Q: The target is a VanZ family protein from Candidatus Parcubacteria bacterium.

Target sequence: MRSAREMRLKGWWPTVLWAGIIFALSALPDLQSGLPEDFFLRKVAHAVEFGVLALLAARALGRGEGWDAKRALKGAFVISVLYAFSDEFHQAFVPGRSATLQDVGVDAFGVMVALAFVYARARLAHSTT

Starting binder: DLLEAMLAFPISLFDSAEELAEIAPKLTPKERIEAERTIVKNQLGELKEVVDDDEIDRIIDEAEKIFDKAFDARKKRVSQ

A model of the two together, with the target as the first chain:
Amino acid sequence: MRSAREMRLKGWWPTVLWAGIIFALSALPDLQSGLPEDFFLRKVAHAVEFGVLALLAARALGRGEGWDAKRALKGAFVISVLYAFSDEFHQAFVPGRSATLQDVGVDAFGVMVALAFVYARARLAHSTT
Amino acid sequence: DLLEAMLAFPISLFDSAEELAEIAPKLTPKERIEAERTIVKNQLGELKEVVDDDEIDRIIDEAEKIFDKAFDARKKRVSQ
Repeated sequence: MRSAREMRLKGWWPTVLWAGIIFALSALPDLQSGLPEDFFLRKVAHAVEFGVLALLAARALGRGEGWDAKRALKGAFVISVLYAFSDEFHQAFVPGRSATLQDVGVDAFGVMVALAFVYARARLAHSTT
Repeated sequence: DLLEAMLAFPISLFDSAEELAEIAPKLTPKERIEAERTIVKNQLGELKEVVDDDEIDRIIDEAEKIFDKAFDARKKRVSQ
């Protein structure tokens, strides 16, 4: 009981911390200049934020929960996408912020890219053994 | 395979969001909120088919309940 709980806590704290950072950044008023480059860079930054979240969630599911690699990737994809939806709901209540489902799509794309890299690397490792 | 499924999800969401954006100017705030709810529920259903895992499905089901409450709260705000 205690060691299993400790492994879950040690596995999950980086994911929870990063999710908290994403939440805090989403609560900030929009400071962009309105330039097209700033708009594009913000979307890229969001995709990276959720890509990192996905990697941390995969680590938590594998190292913390003991899931096999493929199942951990599936779970990380789900958790990160669900968090992207919840972040969108949060932004809908922030003054000056426009909430769109397209933003969730951008975040989900970032998650997909990050997890695809891990998945591809795992497949290459298997083919060399 | 998993990579194809993970790519298909954001594409499906982009398509649904664009369809909503085309009709949104003709919708009341309540109608827009209900359209968004429908899109989210459909996307969660697709997500369950992608992962096809009983434990992950339960996580998605619990998230759906939370999102329903969030949509209800948004709907109440636009009524005031």

A: All structures and binding effects here are computed predictions, not experimental measurements.

Q: The first mutant of the binder combines p.Met6Gly, p.Leu47Glu, p.Ile56Pro and p.Phe71Ile. On the target, Met6 touches Phe77, Met112 and Leu115; Leu47 touches Phe77 and Val78; Ile56 meets Trp67, Lys74, Gly75 and Val78; and Phe71 meets Phe89. What happens?

A: The set is predicted to be strongly deleterious, with no reliable bound arrangement. Glycine and proline can destabilize helices, and glutamate brings charge to an oily surface, so several causes are plausible. The starting binder remains the template, the best design so far.

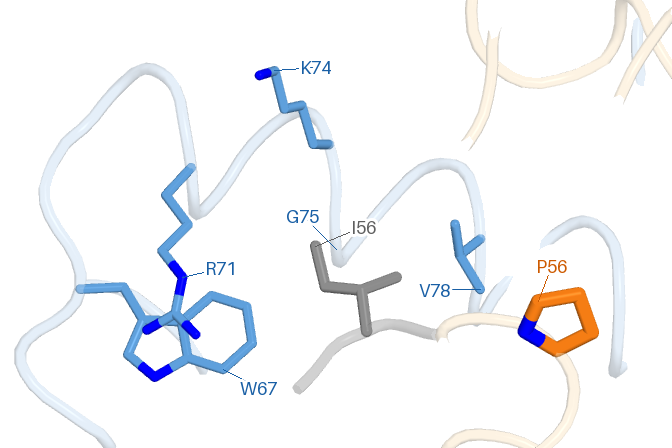
Binder p.Ile56Pro overlaid on the earlier pose near target Trp67, Lys74 and Val78, with the old side chain gray, the new one orange and target residues blue. Here and below, any dashes link polar atoms that lie close in one sampled model; the text counts only contacts that most of the models share.

Q: What about p.Leu13Phe, p.Phe14Gln, p.Leu44Phe and p.Ile60Thr? Leu13 contacts target Phe85, Val104 and Gly105, and Phe14 covers target Gln102, Gly105 and Val106. Leu44 grazes target Leu82 and Phe85, while Ile60 meets target Val78.

A: By the model, this mutant is far less likely to bind, and its placement is uncertain. The added rings may crowd the interface while the polar replacements weaken hydrophobic contact.

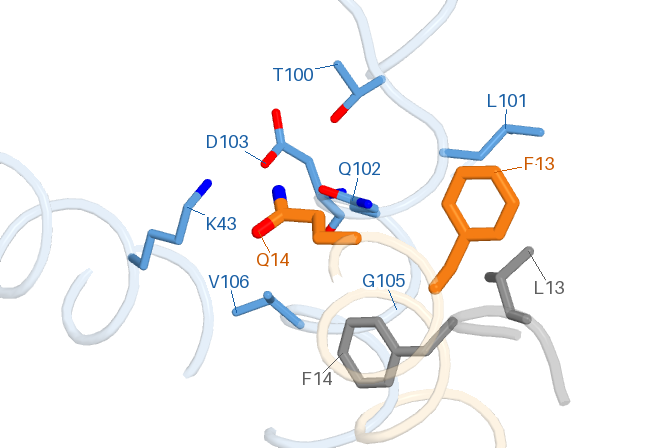
Binder p.Leu13Phe and p.Phe14Gln overlaid on the earlier pose near target Gln102, Gly105 and Val106.

Q: And p.Phe9Tyr with p.Phe14Val? Phe9 lies against target Phe77, Val81, Phe85 and Ala108, and Phe14 against the target's Gln102 patch.

A: A strongly deleterious effect is predicted, without a trustworthy pose. Tyrosine may bury a hydroxyl among nonpolar groups, and valine offers less surface than the ring it replaces.

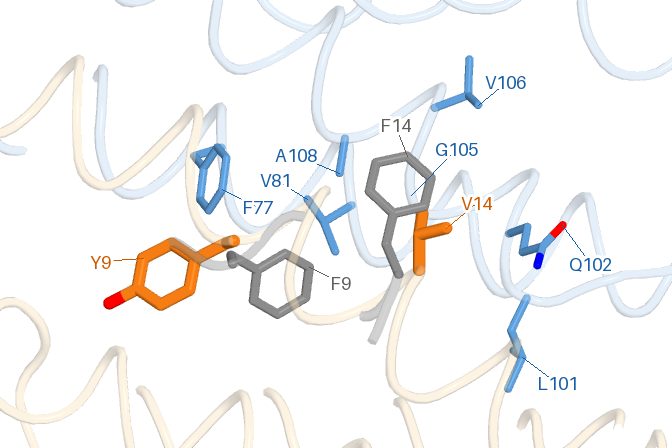
Binder p.Phe9Tyr and p.Phe14Val overlaid on the earlier pose near target Phe77, Val81, Gln102 and Val106.

Q: Take p.Leu7Lys, p.Phe14Tyr, p.Asp53Glu and p.Glu55Asp. Leu7 touches target Phe109 and Met112, and Phe14 the same patch as before. Both acids form salt bridges with target Arg71, and Glu55 also meets target Trp67.

A: Binding becomes much less likely in the model, which settles on no clear pose. Lysine probably suits the hydrophobic site poorly, and the swapped acids keep their charge but change their reach.

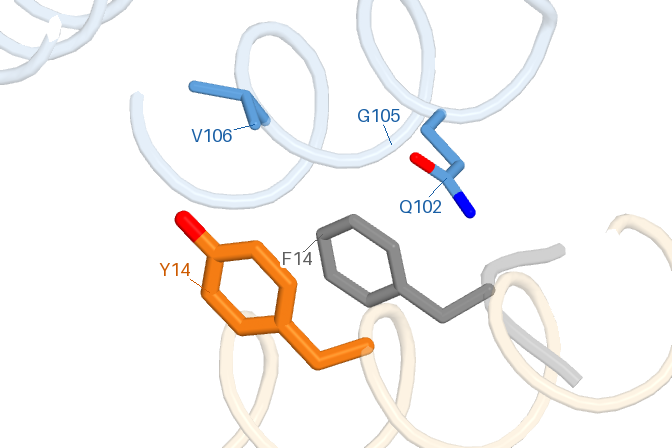
Binder p.Phe14Tyr overlaid on the earlier pose beside target Gln102, Gly105 and Val106.

Q: How do p.Leu3Tyr and p.Asp53Trp fare? Leu3 rests on target Ala116 and Tyr119, and Asp53 pairs with target Arg71 from a loop.

A: They are predicted to be highly deleterious together, leaving the complex unresolved. Tryptophan cannot form the salt bridge, and either larger side chain might be hard to accommodate.

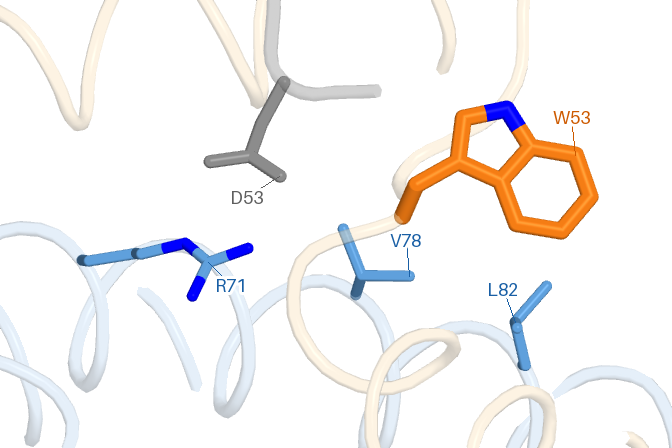
Binder p.Asp53Trp overlaid on the earlier pose, with target Arg71, Val78 and Leu82.

Q: At the binder's N-terminus, Asp1 has no consistent target contact, and Leu2 touches target Lys70 and Lys74. What comes of p.Asp1Tyr with p.Leu2Trp?

A: This mutant is much less likely to bind, by the model, and has no dependable pose. Tryptophan may be too bulky there, though these few peripheral contacts hardly explain so large an effect.

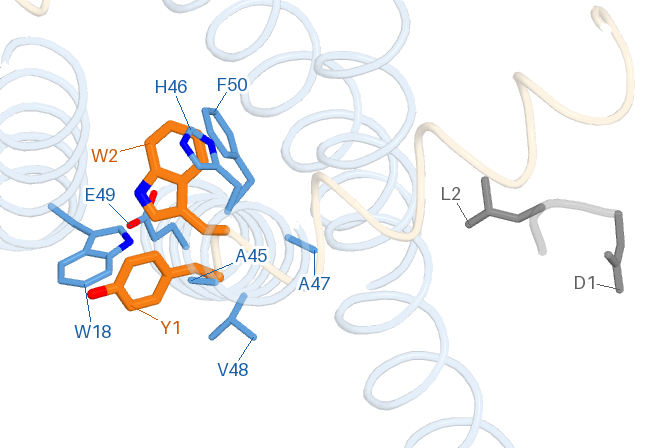
Binder p.Asp1Tyr and p.Leu2Trp overlaid on the earlier pose, with target Trp18, His46 and Phe50 among the residues drawn.

Q: Consider p.Gln43Ala and p.Ile56Leu. Gln43, in the second helix, brushes target Phe85. Ile56, in the third, meets target Trp67, Lys74, Gly75 and Val78.

A: The pair is predicted to be beneficial and becomes the template. Both positions keep their partners. Binder Leu47 gains target Val81 and binder Val50 gains target Phe77, while binder Phe9 loses target Phe85. Alanine and leucine both favor helices and may let this region settle more snugly, but their contributions cannot be separated.

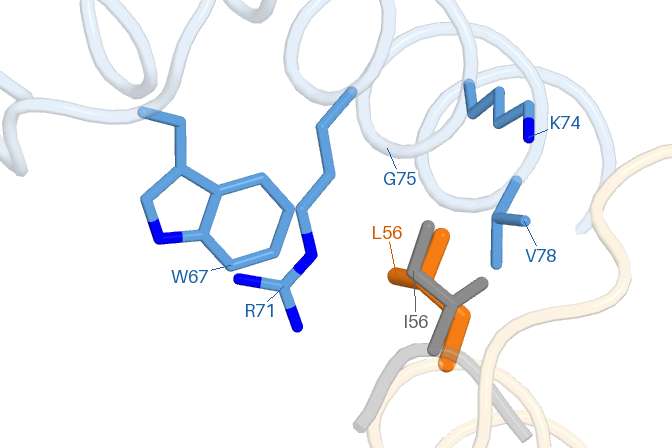
Binder p.Ile56Leu among target Trp67, Arg71, Lys74, Gly75 and Val78.

Q: That template receives p.Leu7Met, p.Ala17Gly, p.Val51Tyr and p.Arg74Asn. Leu7 touches target Met112, Ala17 target Leu101 and Gln102, and Arg74 target Phe93. Val51 contacts target Lys74 and Val78, with a backbone hydrogen bond to that lysine.

A: The prediction is strongly deleterious, with no convincing pose. Glycine may loosen the first helix, and tyrosine may fit badly where valine sat.

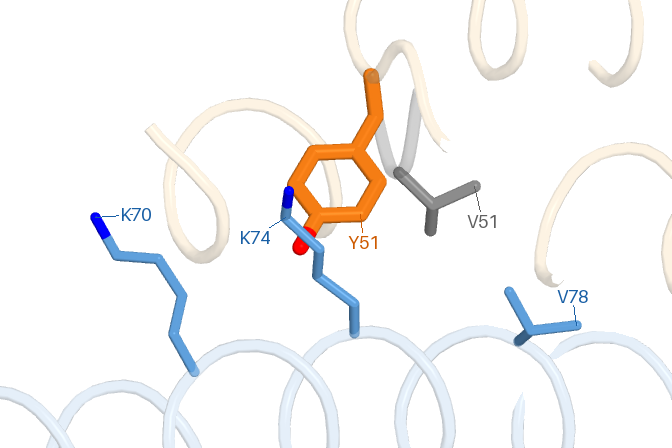
Binder p.Val51Tyr overlaid on the earlier pose near target Lys70, Lys74 and Val78.

Q: What of p.Asp53Glu with p.Phe71Gln? The old residues pair with target Arg71 and lean on target Phe89, respectively.

A: The model makes binding far less likely and cannot place the binder reliably. Glutamine gives up an aromatic contact, although the longer acid could also be responsible.

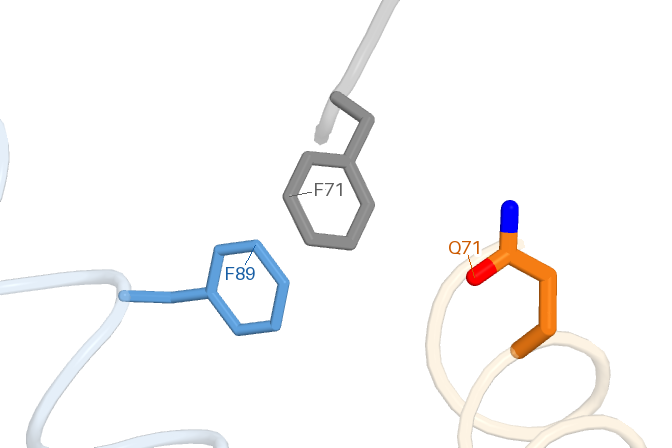
Binder p.Phe71Gln overlaid on the earlier pose beside target Phe89.

Q: And p.Leu7Gly plus p.Glu18Thr? Leu7 meets target Met112, and Glu18 just reaches target Gln102.

A: These are predicted to be severely deleterious, and no credible pose emerges. Glycine removes a hydrophobic side chain, and both replacements favor a helix less than the originals.

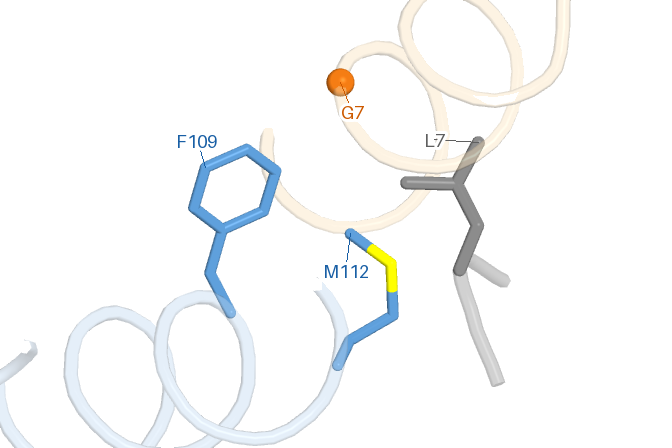
Binder p.Leu7Gly overlaid on the earlier pose near target Phe109 and Met112.

Q: Another mutant carries p.Phe9Val, p.Glu36Pro, p.Glu55Lys and p.Arg77Tyr. Phe9 touches target Phe77, Val81 and Ala108, Glu36 target Leu101, and Arg77 target Phe93. Glu55 bridges to target Arg71.

A: By the model, it is much less likely to bind. Val9 keeps only target Phe77, Pro36 skims target Leu101, and Tyr77 retains target Phe93. Lys55 touches target Trp67 but brings positive charge near target Arg71. Binder Leu7 and Phe67 also lose target Met112 and Phe89, respectively. Reduced packing and charge repulsion probably both contribute.

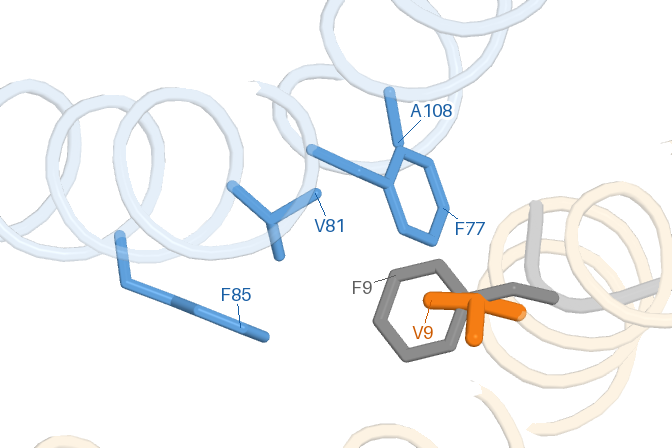
Binder p.Phe9Val with target Phe77, Val81, Phe85 and Ala108.

Q: What follows from p.Ile39Phe, p.Ala70Met, p.Phe71Val and p.Arg74Gly? Ile39 touches target Leu101, Ala70 and Phe71 target Phe89, and Arg74 target Phe93.

A: A large deleterious effect is predicted. Phe39 adds target Phe85, and binder Pro10 gains target Met112, but Met70, Val71 and Gly74 only graze target Phe93. The third helix's weakened hold on the target's two aromatic rings likely outweighs those gains.

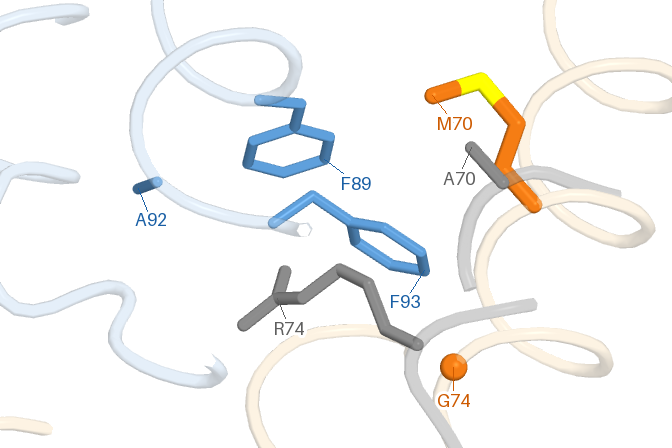
Binder p.Ala70Met and p.Arg74Gly near target Phe89, Ala92 and Phe93.

Q: How about p.Ala17Tyr with p.Val51Trp? Ala17 sits against target Leu101 and Gln102, and Val51 against target Lys74 and Val78.

A: This mutant is far less likely to bind in the model, and the pose shifts. Tyr17 finds no lasting partner, while Trp51 only brushes target Val78 and loses the backbone hydrogen bond to target Lys74. Binder Leu44, Leu47 and Val50 lose target Phe85, Val81 and Phe77, respectively. One or both rings may be too large for their sites.

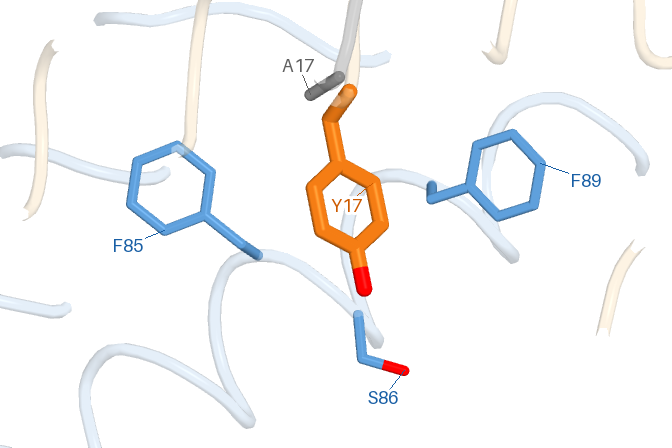
Binder p.Ala17Tyr, with the old binder overlaid on the new pose and target Phe85, Ser86 and Phe89 drawn.

Q: Now take p.Pro10Ala, p.Ala21Glu, p.Asp57Asn and p.Ala70His. Pro10 touches target Ala108 and Phe109, Ala21 grazes target Gln102, Asp57 has no regular partner, and Ala70 meets target Phe89.

A: The combination is predicted to be beneficial and is carried forward as the template. Ala10 keeps both partners, Glu21 lightly touches target Thr100 and Gln102, and Asn57 stays free. His70 reaches both target Phe89 and Phe93. Binder Val40 gains target Leu101, while binder Leu47 and Phe67 lose target Val81 and Ser86, respectively. Removing proline may steady the first helix, and histidine's ring may suit the aromatic patch, but neither is tested alone.

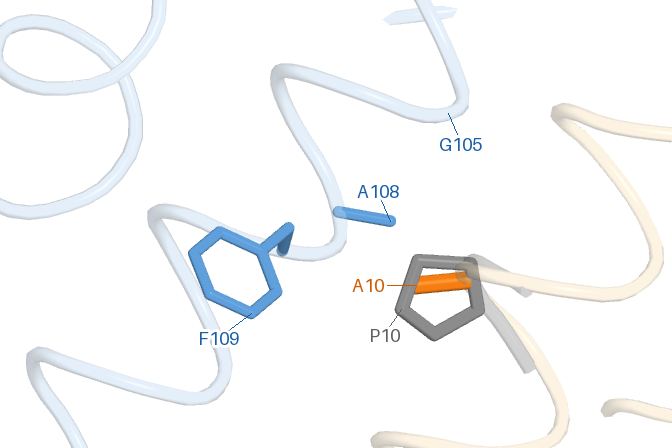
Binder p.Pro10Ala beside target Gly105, Ala108 and Phe109.

Q: What do p.Phe14Gln, p.Glu18Gln, p.Glu36Ile and p.Val51Gln do to it? Phe14 touches target Gln102 and Val106, Glu18 target Gln102, and Glu36 target Leu101. Val51 retains its contacts with target Lys74 and Val78.

A: They are predicted to be deleterious. Gln18 hydrogen-bonds to target Gln102 and Ile36 keeps target Leu101, but Gln14 loses target Val106. Gln51 keeps both neighbors without the backbone hydrogen bond. Elsewhere, binder Leu47 trades target Val78 for Val81 and Leu82, and binder Phe67 regains target Ser86, while binder Leu7 and Val40 lose target Met112 and Leu101, respectively. The new polar contact apparently cannot offset the losses.

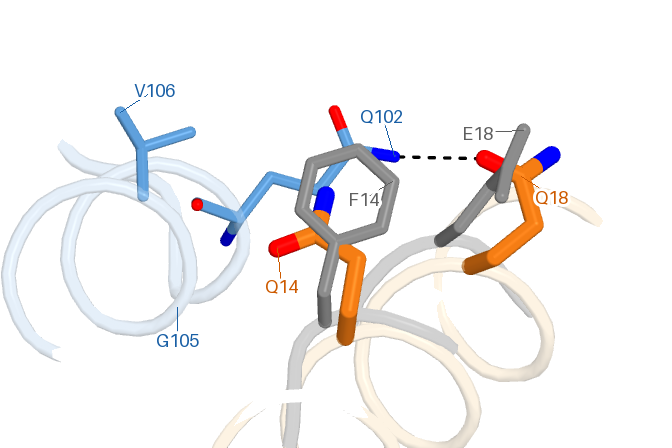
Binder p.Phe14Gln and p.Glu18Gln near target Gln102, Gly105 and Val106.

Q: And p.Ile23Ala with p.Ile39Val? Ile23 makes no stable target contact, and Ile39 touches target Leu101.

A: The predicted effect is about neutral, so the template stays. Ala23 remains out of contact, and Val39 still reaches target Leu101, suggesting that a slightly smaller hydrophobic side chain suffices.

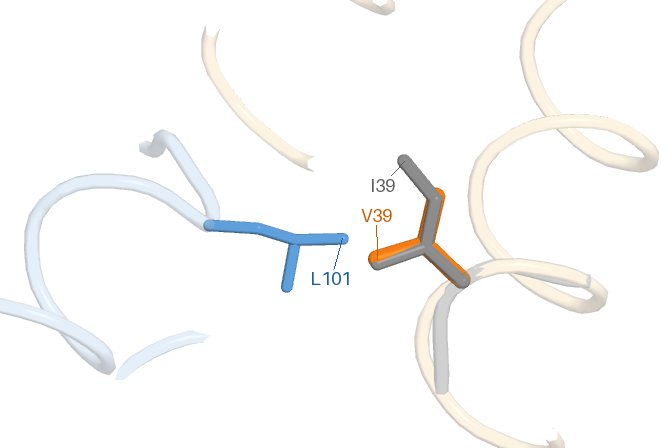
Binder p.Ile39Val beside target Leu101.

Q: Which design comes out best overall?

A: The one carrying p.Pro10Ala, p.Ala21Glu, p.Gln43Ala, p.Ile56Leu, p.Asp57Asn and p.Ala70His. By the model, it is more likely to bind than the starting binder, and its interface is confidently predicted.

Final binder: DLLEAMLAFAISLFDSAEELEEIAPKLTPKERIEAERTIVKNALGELKEVVDDDELNRIIDEAEKIFDKHFDARKKRVSQ

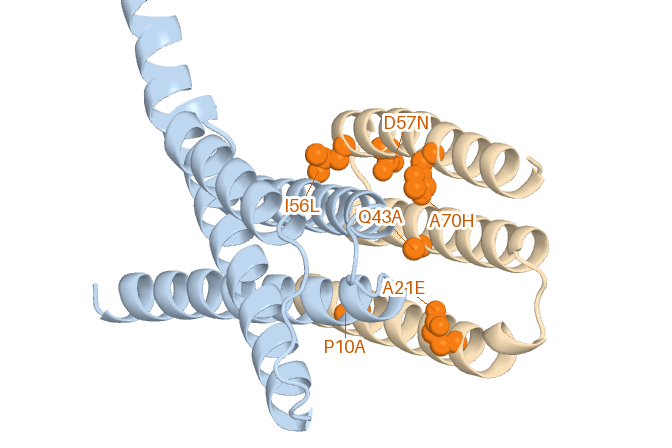
The final complex, with the target pale blue, the binder pale orange and the side chains that differ from the start as orange spheres.

Q: What does this target want from a binder?

A: The predictions favor broad hydrophobic coverage by well-formed helices, though every substitution comes in a group, so individual preferences are inferences. In the binder's first helix, Met6, Leu7, Phe9, Ala10, Leu13 and Phe14 cover target Phe77, Val81, Phe85 and the stretch from Gln102 to Leu115, with a small Ala17 beside target Leu101.

Aliphatic side chains suit binder positions 47, 51, 56 and 60 around target Val78, with the backbone of 51 bonded to target Lys74. Isoleucine or valine serves at binder position 39. Binder Asp53 and Glu55 supply negative charge for target Arg71, and the rings of binder Phe67, His70 and Phe71 meet target Phe89, with His70 also reaching target Phe93.

The predictions disfavor mutants that put glycine or proline into the binder's helices, polar groups in place of its hydrophobic contacts, bulky rings at its positions 17 and 51, or positive charge beside target Arg71.